Reading a nanobody's interface with prefoldin subunit 6

The starting design is a nanobody that cannot be placed with any confidence on its target, probable prefoldin subunit 6 from Protostomia. Every structure here, and every verdict on whether binding rises, falls or holds, is computed rather than measured.

Target sequence: MKQSNSDRRRGSLPPPSEKYHKALTQRQQLDGQLNENTAVKQELDLLKSGGEVYKLIGPVLVKQDLEEAKQNVTKRMDYIRSELKRTDDLLSGLDKKQDAHRESISKLQQQYQQAQVKASMKT

Starting design: EVQLLESGGGEVQPGGSLRLSCAASGFTFSSTWMSWYRQAPGKQREWVSTINTGGKTYYAESVKGRFTISRDNAKNTLYLQMSSLRAEDTAVYYCAKMIALGPGIVIARRSWGQGTLVTVKP

In silico complex, binder last:
């Protein structure tokens, strides 16, 4: 049986971590980038044989092979998806840590309240 | 419907000048990147110049310093001022609307106008 730890319980729930908020911000940025690249891929897929693709390189538009352009956007999307997965795994791990701390504090609070009720019954 | 009408072509001597116009309708001209292309007899259509919504200009190396692209958003009109014309500039010139996509990708859809013929005679 764990001893009651009033100092740990009284110290509060930990605030949302800087790491958690940074990961949320990164996730939002990655999601926006994925949506942008998805729109690019959709436009490239709709391009018919008369359409042409260019890459802006410095002050110049350089003609690109259509299939190569599609492949490059797809590779970029795959990279973003893998980064999203890593970020989601980080957020899930931080959520589990937060839930474990809250559960531990809740247990200590319950034990402390029960001990206080029993103590008041002596008198 | 998108409509593009090129004009201003004609015959000119080497070293001469010509100004092409492209009247645009059926889309919001002021928020659209615009380009000039040309096609010489027996050759593939090639990119000449582009102007973006902020007025920044881009040129093919073969025309840089000799051609100037500009736009008048109030008149929905695109221009190409051509100077120091050479025989190799002989072509049908076309304007096109462009779609600027993210990460530096710009596409030209297949909505070419009739074109305007420029002939540089010896």
């Amino acid at each position: 049986m764990k001893q009651s730890n009033s100092d740990r319980r009284r110290g509060s729930l930990p605030p949302p971590s800087e790491k958690y908020h940074k990961a949320l911000t990164q996730r939002q940025q990655l999601d926006g980038q994925l949506n942008e690249n998805t729109a690019v891929k959709q436009e490239l897929d709709l391009l018919k044989s008369g359409g042409e693709v260019y890459k802006l390189i410095g002050p110049v538009l350089v003609k690109q092979d259509l299939e190569e352009a599609k492949q490059n956007v797809t590779k970029r999307m795959d990279y973003i998806r893998s980064e999203l997965k890593r970020t989601d795994d980080l957020l899930s791990g931080l959520d589990k840590k937060q839930d474990a701390h809250r559960e531990s504090i809740s247990k200590l609070q319950q034990q402390y309240q029960q001990a206080q009720v029993k103590a008041s019954m002596k008198t | 419907e998108v409509q593009l009408l090129e004009s201003g072509g004609g015959e000119v001597q080497p070293g001469g000048s010509l100004r092409l116009s492209c009247a645009a309708s059926g889309f919001t001209f002021s928020s659209t990147w615009m380009s000039w292309y040309r096609q010489a007899p027996g050759k593939q259509r090639e990119w000449v110049s582009t102007i973006n919504t902020g007025g920044k200009t881009y040129y093919a190396e073969s025309v840089k310093g000799r051609f100037t692209i500009s736009r008048d958003n109030a008149k929905n009109t695109l221009y190409l001022q051509m100077s120091s014309l050479r025989a190799e500039d002989t072509a049908v010139y076309y304007c096109a609307k462009m779609i600027a996509l993210g990460p530096g990708i710009v596409i030209a859809r297949r909505s070419w106008g009739q074109g305007t013929l420029v002939t540089v005679k010896p």

Residues are numbered sequentially along each chain, not by an antibody scheme. Substitutions are always in the binder, and each design is built on and compared with the current lead, initially the starting design.

After p.Tyr58Gly/p.Ile107Arg, does binding go down? Yes, it is predicted to fall. CDR2 loses an aromatic ring and CDR3 trades a hydrophobic side chain for a charged one, but without a reliable pose, contacts cannot explain the drop.

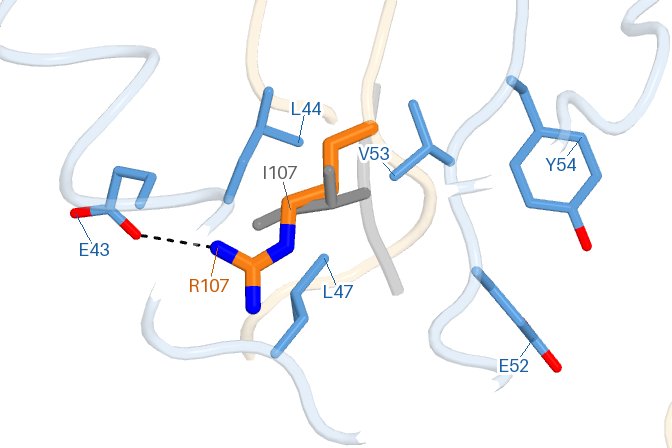
Close-up of p.Ile107Arg, with the old side chain gray, the new one orange and target residues, including Leu47 and Val53, blue. Throughout, dashed lines are the polar contacts of just the one model drawn; the text goes by what most predictions agree on, which may be fewer bonds.

Is p.Tyr58Val/p.Arg110Glu a good or bad idea for binding? Neither, really: predicted binding holds steady. Shrinking one side chain and reversing another's charge leaves the placement uncertain, and the starting design stays.

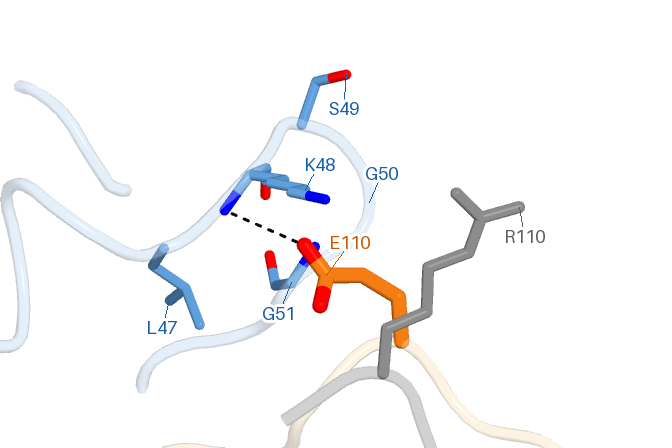
The p.Arg110Glu substitution beside target residues Leu47 through Gly51.

Is the p.Gly104Tyr/p.Ile107Tyr design going to bind worse? No, about equally, by prediction. Two new aromatic rings in CDR3 still yield no dependable pose, and neither is kept.

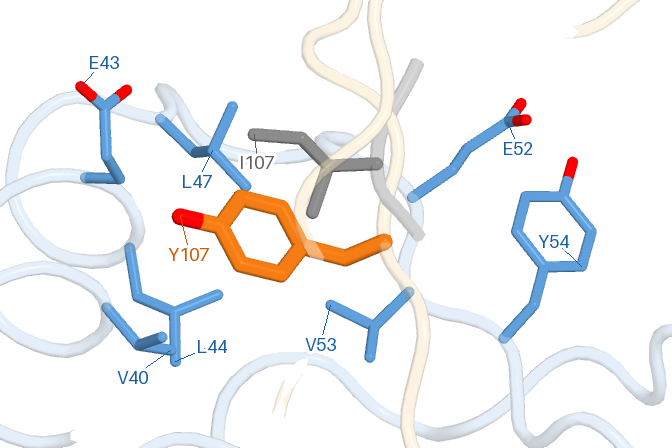
The p.Ile107Tyr substitution with target Leu44, Leu47, Val53 and Tyr54.

Does p.Ala108Gln/p.Arg109Tyr help or harm binding? Neither, in the computed comparison. CDR3 gains an amide and swaps a positive charge for a ring, yet its position remains unresolved. The pair is set aside.

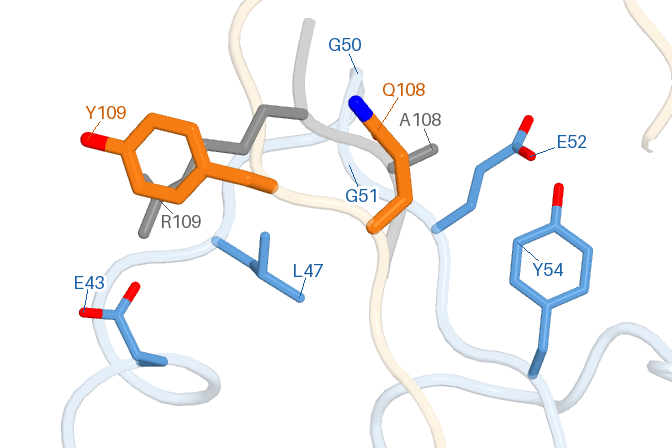
The p.Ala108Gln/p.Arg109Tyr pair with target Glu43, Leu47 and Glu52.

After p.Pro103Leu/p.Gly104Ser, does binding go down? No, predicted binding rises greatly, and this becomes the current lead. A defined pose now appears. Binder Leu103 rests against Glu36, Asn37 and Val40 on a target helix and makes a backbone hydrogen bond to target Lys55. Binder Ser104 lies against that lysine and pairs backbone to backbone with target Leu56.

Proline restricts a loop and lacks a backbone NH, so leucine may free CDR3 to meet the target strand while adding hydrophobic surface. This design alone cannot divide the credit between the two substitutions.

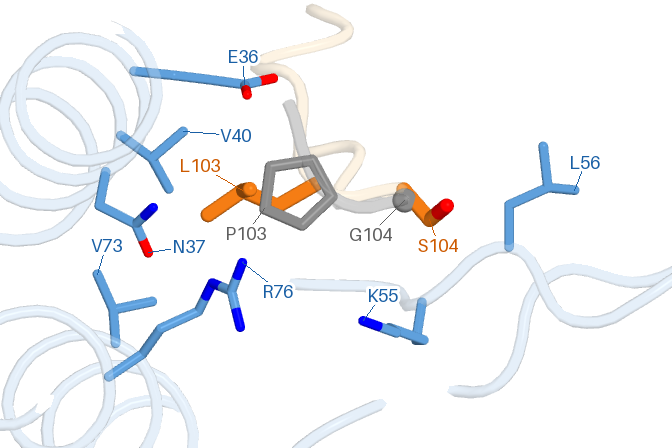
The p.Pro103Leu/p.Gly104Ser pair with target Glu36, Asn37, Val40, Lys55 and Leu56.

What about p.Ala108Gln: good idea or bad? Good, as predicted affinity rises, and the substitution joins the current lead. Both alanine and glutamine hydrogen-bond through their backbone to that of target Glu52, so the contacts do not explain the gain. Glutamine may simply suit an extended backbone better.

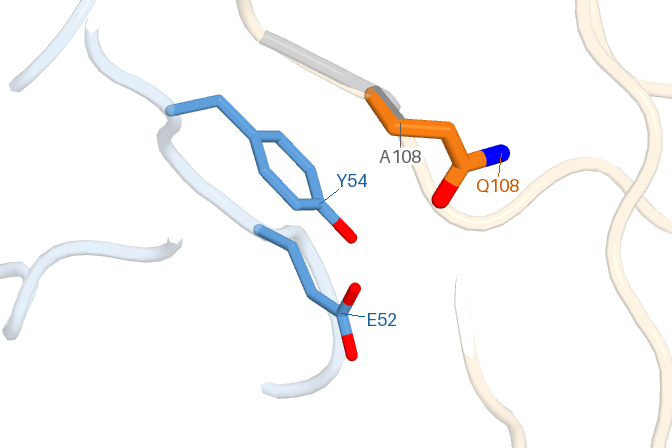
The p.Ala108Gln substitution beside target Glu52 and Tyr54.

Will the p.Ser104Asp design bind worse? No, it is expected to bind about equally. Aspartate keeps the backbone bond to target Leu56 and leans on that residue instead of Lys55. Serine stays, though its hydroxyl seems dispensable.

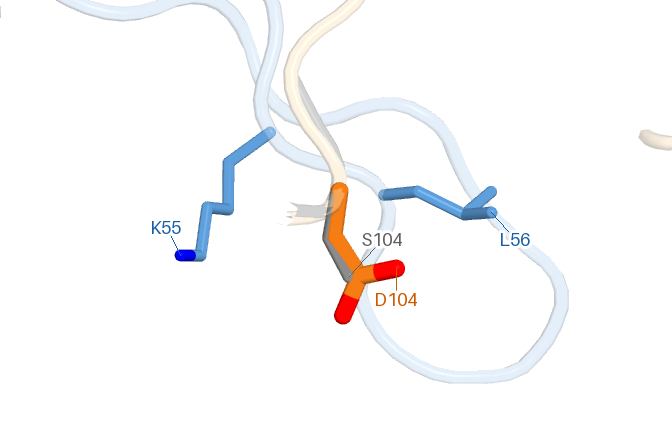
The p.Ser104Asp substitution beside target Lys55 and Leu56.

Put plainly, does p.Ile99Thr/p.Arg110Gly help or harm? It helps predicted binding, and both substitutions enter the current lead. Binder position 99 has no lasting target contact before or after. Binder Arg110 lies against Gly50 in a target loop, whereas Gly110 only grazes Gly50 and Gly51. With no firm contact gained, the benefit might come from how CDR3 bends, and either substitution could be responsible.

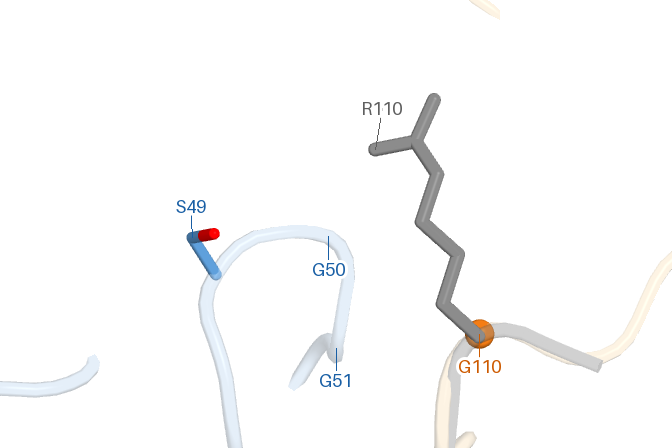
The p.Arg110Gly substitution with target Ser49, Gly50 and Gly51.

Does binding drop after p.Tyr59Lys? No, it stays level in the prediction. This CDR2 tyrosine only brushes target Pro59 and Val60, while lysine forms a backbone-to-backbone hydrogen bond with that proline. An added bond need not improve a design, and the current lead stands.

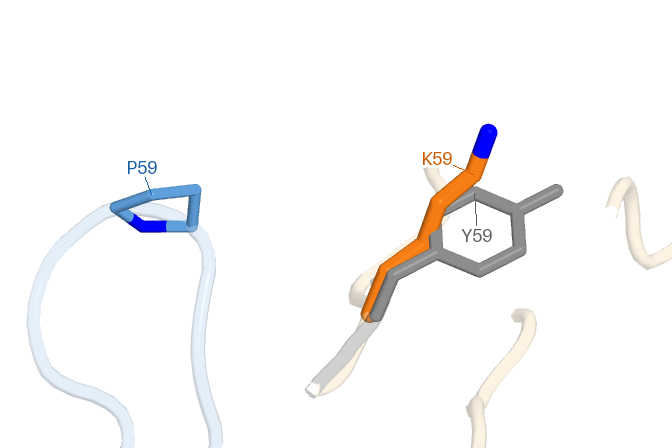
The binder's p.Tyr59Lys substitution beside target Pro59.

Is p.Val106Leu/p.Arg109Gln a good or bad idea? Bad, as modelled binding drops, and the pair is discarded. Binder Leu106 retains the backbone bond to target Tyr54 but loses valine's contact with target Leu61. Neutral Gln109 gives up arginine's salt bridge to target Glu43 and its packing against Leu47, merely skimming Leu47 and Gly51. Binder Ser104 also comes away from target Lys55. Any of these losses could contribute.

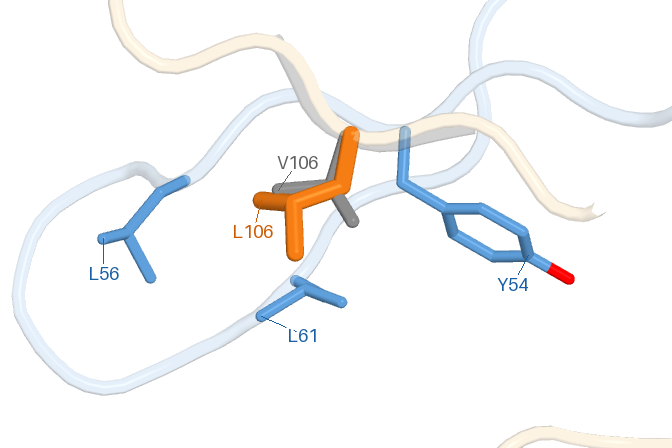
The p.Val106Leu substitution with target Tyr54, Leu56 and Leu61.

Is the p.Ser104Gly design going to bind worse? No, computed binding is about the same, and serine stays. The backbone bond to target Leu56 survives, although packing against target Lys55 goes, as does that between binder Val106 and target Leu61. Since restoring glycine makes so little difference, Leu103 probably supplies most of the earlier large gain.

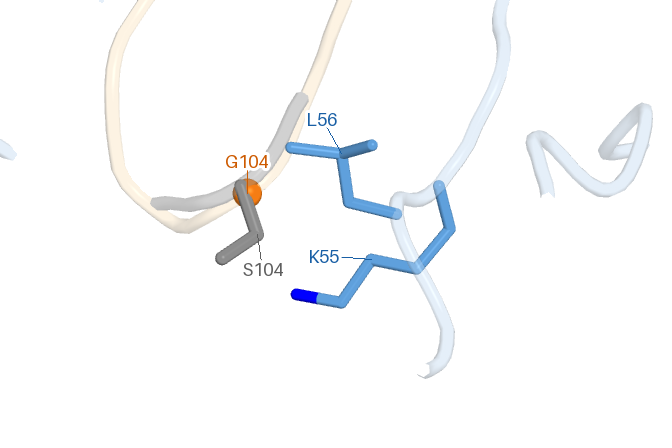
The p.Ser104Gly substitution beside target Lys55 and Leu56.

Does p.Gln108Ala/p.Arg109Ala help or harm? It harms predicted binding severely and is not kept. Binder position 108 loses its backbone bond to target Glu52, and position 109 loses the salt bridge to target Glu43. Both alanines are left with only glancing contacts around target Leu47. Alanine at 108 makes the backbone bond in an earlier design, so Arg109 may help hold this stretch in place, though its effect is not isolated.

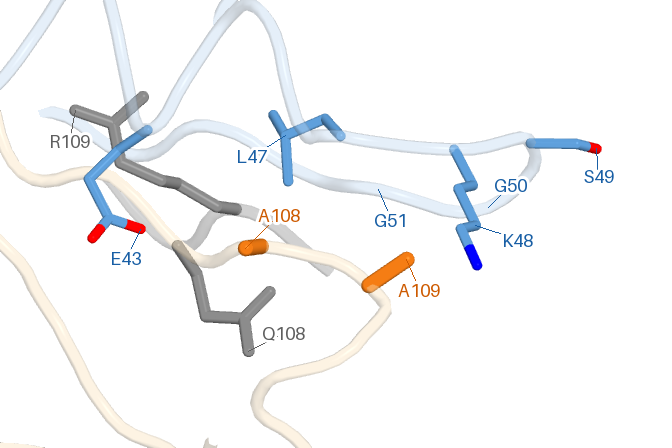
The p.Gln108Ala/p.Arg109Ala pair near target Glu43, Leu47 and Gly51, with the old binder laid onto the new pose.

After p.Leu101Tyr, does binding go down? Yes, the predicted fall is large, so leucine stays. Tyrosine still sits against target Val40 and Glu43 and even adds a hydrogen bond to Glu43, while binder Ser104 loses contact with target Lys55. That hardly accounts for such a fall. Perhaps the longer, rigid ring fits poorly against the helix.

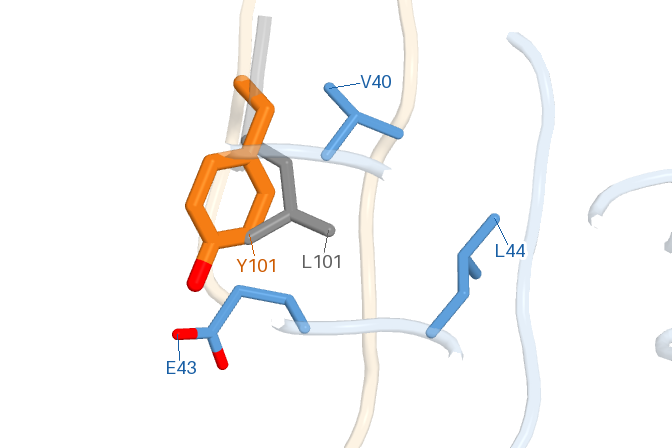
The p.Leu101Tyr substitution with target Val40, Glu43 and Leu44.

And p.Tyr58Phe: good idea or bad? Neither, since predicted binding holds steady, and tyrosine is retained. Both rings lie against target Leu56 and Pro59, suggesting that this CDR2 contact has little need of the hydroxyl.

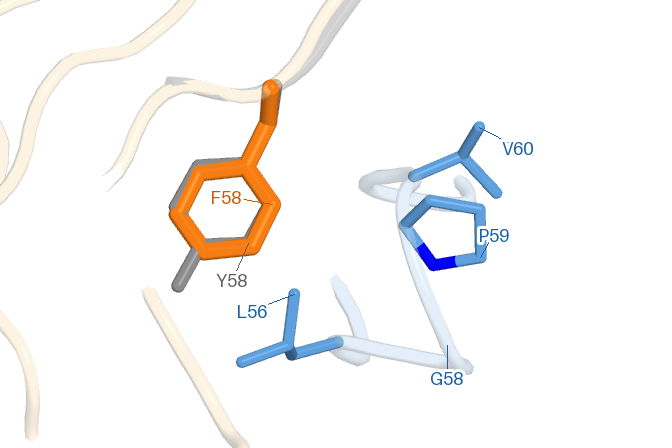
The p.Tyr58Phe substitution with target Leu56, Gly58, Pro59 and Val60.

Will the p.Ser104Tyr design bind worse? Yes, far worse by prediction, and the current lead stands. The pose shifts, and tyrosine meets target Val53, Gln64, Ala69 and Val73, giving up the Lys55 contact and the backbone bond to Leu56. Binder Ile105 and Ile107 gain backbone bonds to target Tyr54 and Glu52, the partners of binder Val106 and Gln108 in the current lead.

Meanwhile, binder Met98 leaves target Tyr54, and binder Leu103 leaves target Glu36 and Asn37. Because glycine, serine and aspartate are all tolerated, the likely trouble is bulk, which seems to push the strand pairing out of register.

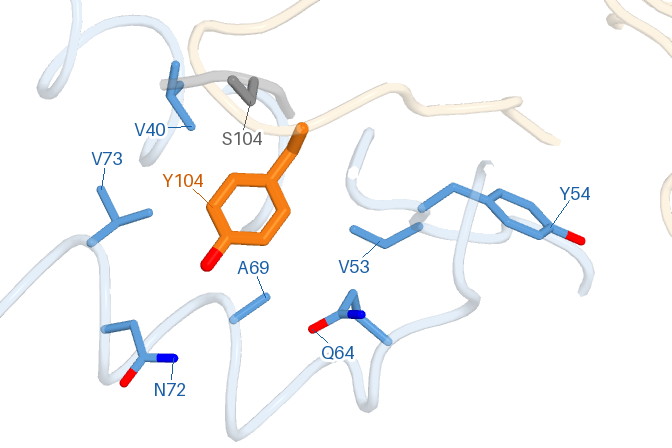
The p.Ser104Tyr substitution near target Val53, Gln64, Ala69 and Val73, with the old binder laid onto the new pose.

Does p.Gly102Lys help or harm? Neither, really: expected binding is similar, and glycine stays. Where glycine scarcely reaches target Glu36 and Val40, lysine settles against Glu36, but binder Leu103 loses its own contact with that glutamate. The two effects may cancel.

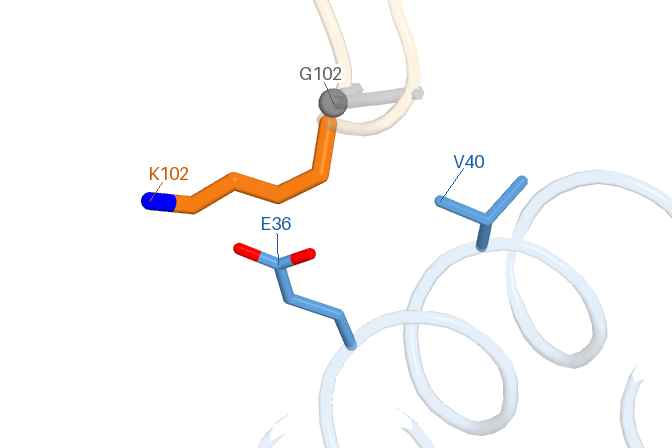
The p.Gly102Lys substitution beside target Glu36 and Val40.

The best design overall carries p.Ile99Thr/p.Pro103Leu/p.Gly104Ser/p.Ala108Gln/p.Arg110Gly. It is predicted to bind far better than the start, with a confidently modelled interface.

Final design: EVQLLESGGGEVQPGGSLRLSCAASGFTFSSTWMSWYRQAPGKQREWVSTINTGGKTYYAESVKGRFTISRDNAKNTLYLQMSSLRAEDTAVYYCAKMTALGLSIVIQRGSWGQGTLVTVKP

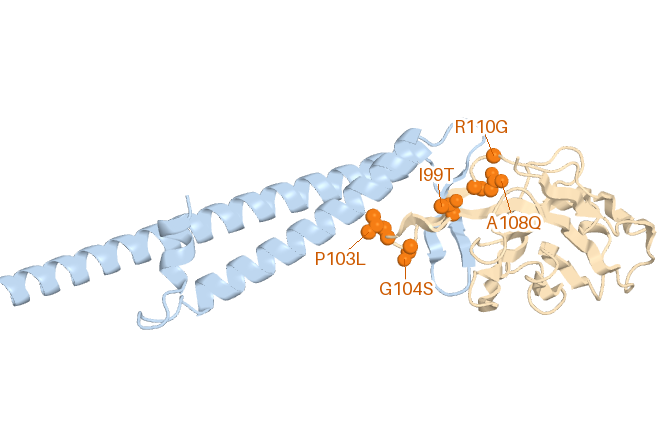
The whole final complex, with the target pale blue, the binder pale orange and side chains that differ from the start as orange spheres.

What, then, does this target want? The predictions favor a CDR3 that runs along its strand, with the backbones of binder positions 104, 106 and 108 bonded to target Leu56, Tyr54 and Glu52 respectively. They prefer a small residue at 104 and glutamine over alanine at 108. Aliphatic side chains surround this pairing: binder Leu101 and Leu103 cover the target helix around Val40, binder Val106 meets target Leu61, and binder Ile107 meets target Leu47 and Val53. Binder Arg109 supplies a long, positive side chain for target Glu43, and binder Thr99 and Gly110 are favored as a pair.

Either tyrosine or phenylalanine at binder position 58 covers target Leu56 and Pro59. Binder Tyr37 and Met98 engage target Tyr54, while binder Trp47 and Thr50 meet the target around Leu61, although these four are never varied.

The predictions argue against proline at binder position 103, tyrosine at 101 or 104, and combinations that remove the Arg109 salt bridge. Above all, they favor preserving the strand register and the fit against the helix over simply adding hydrogen bonds.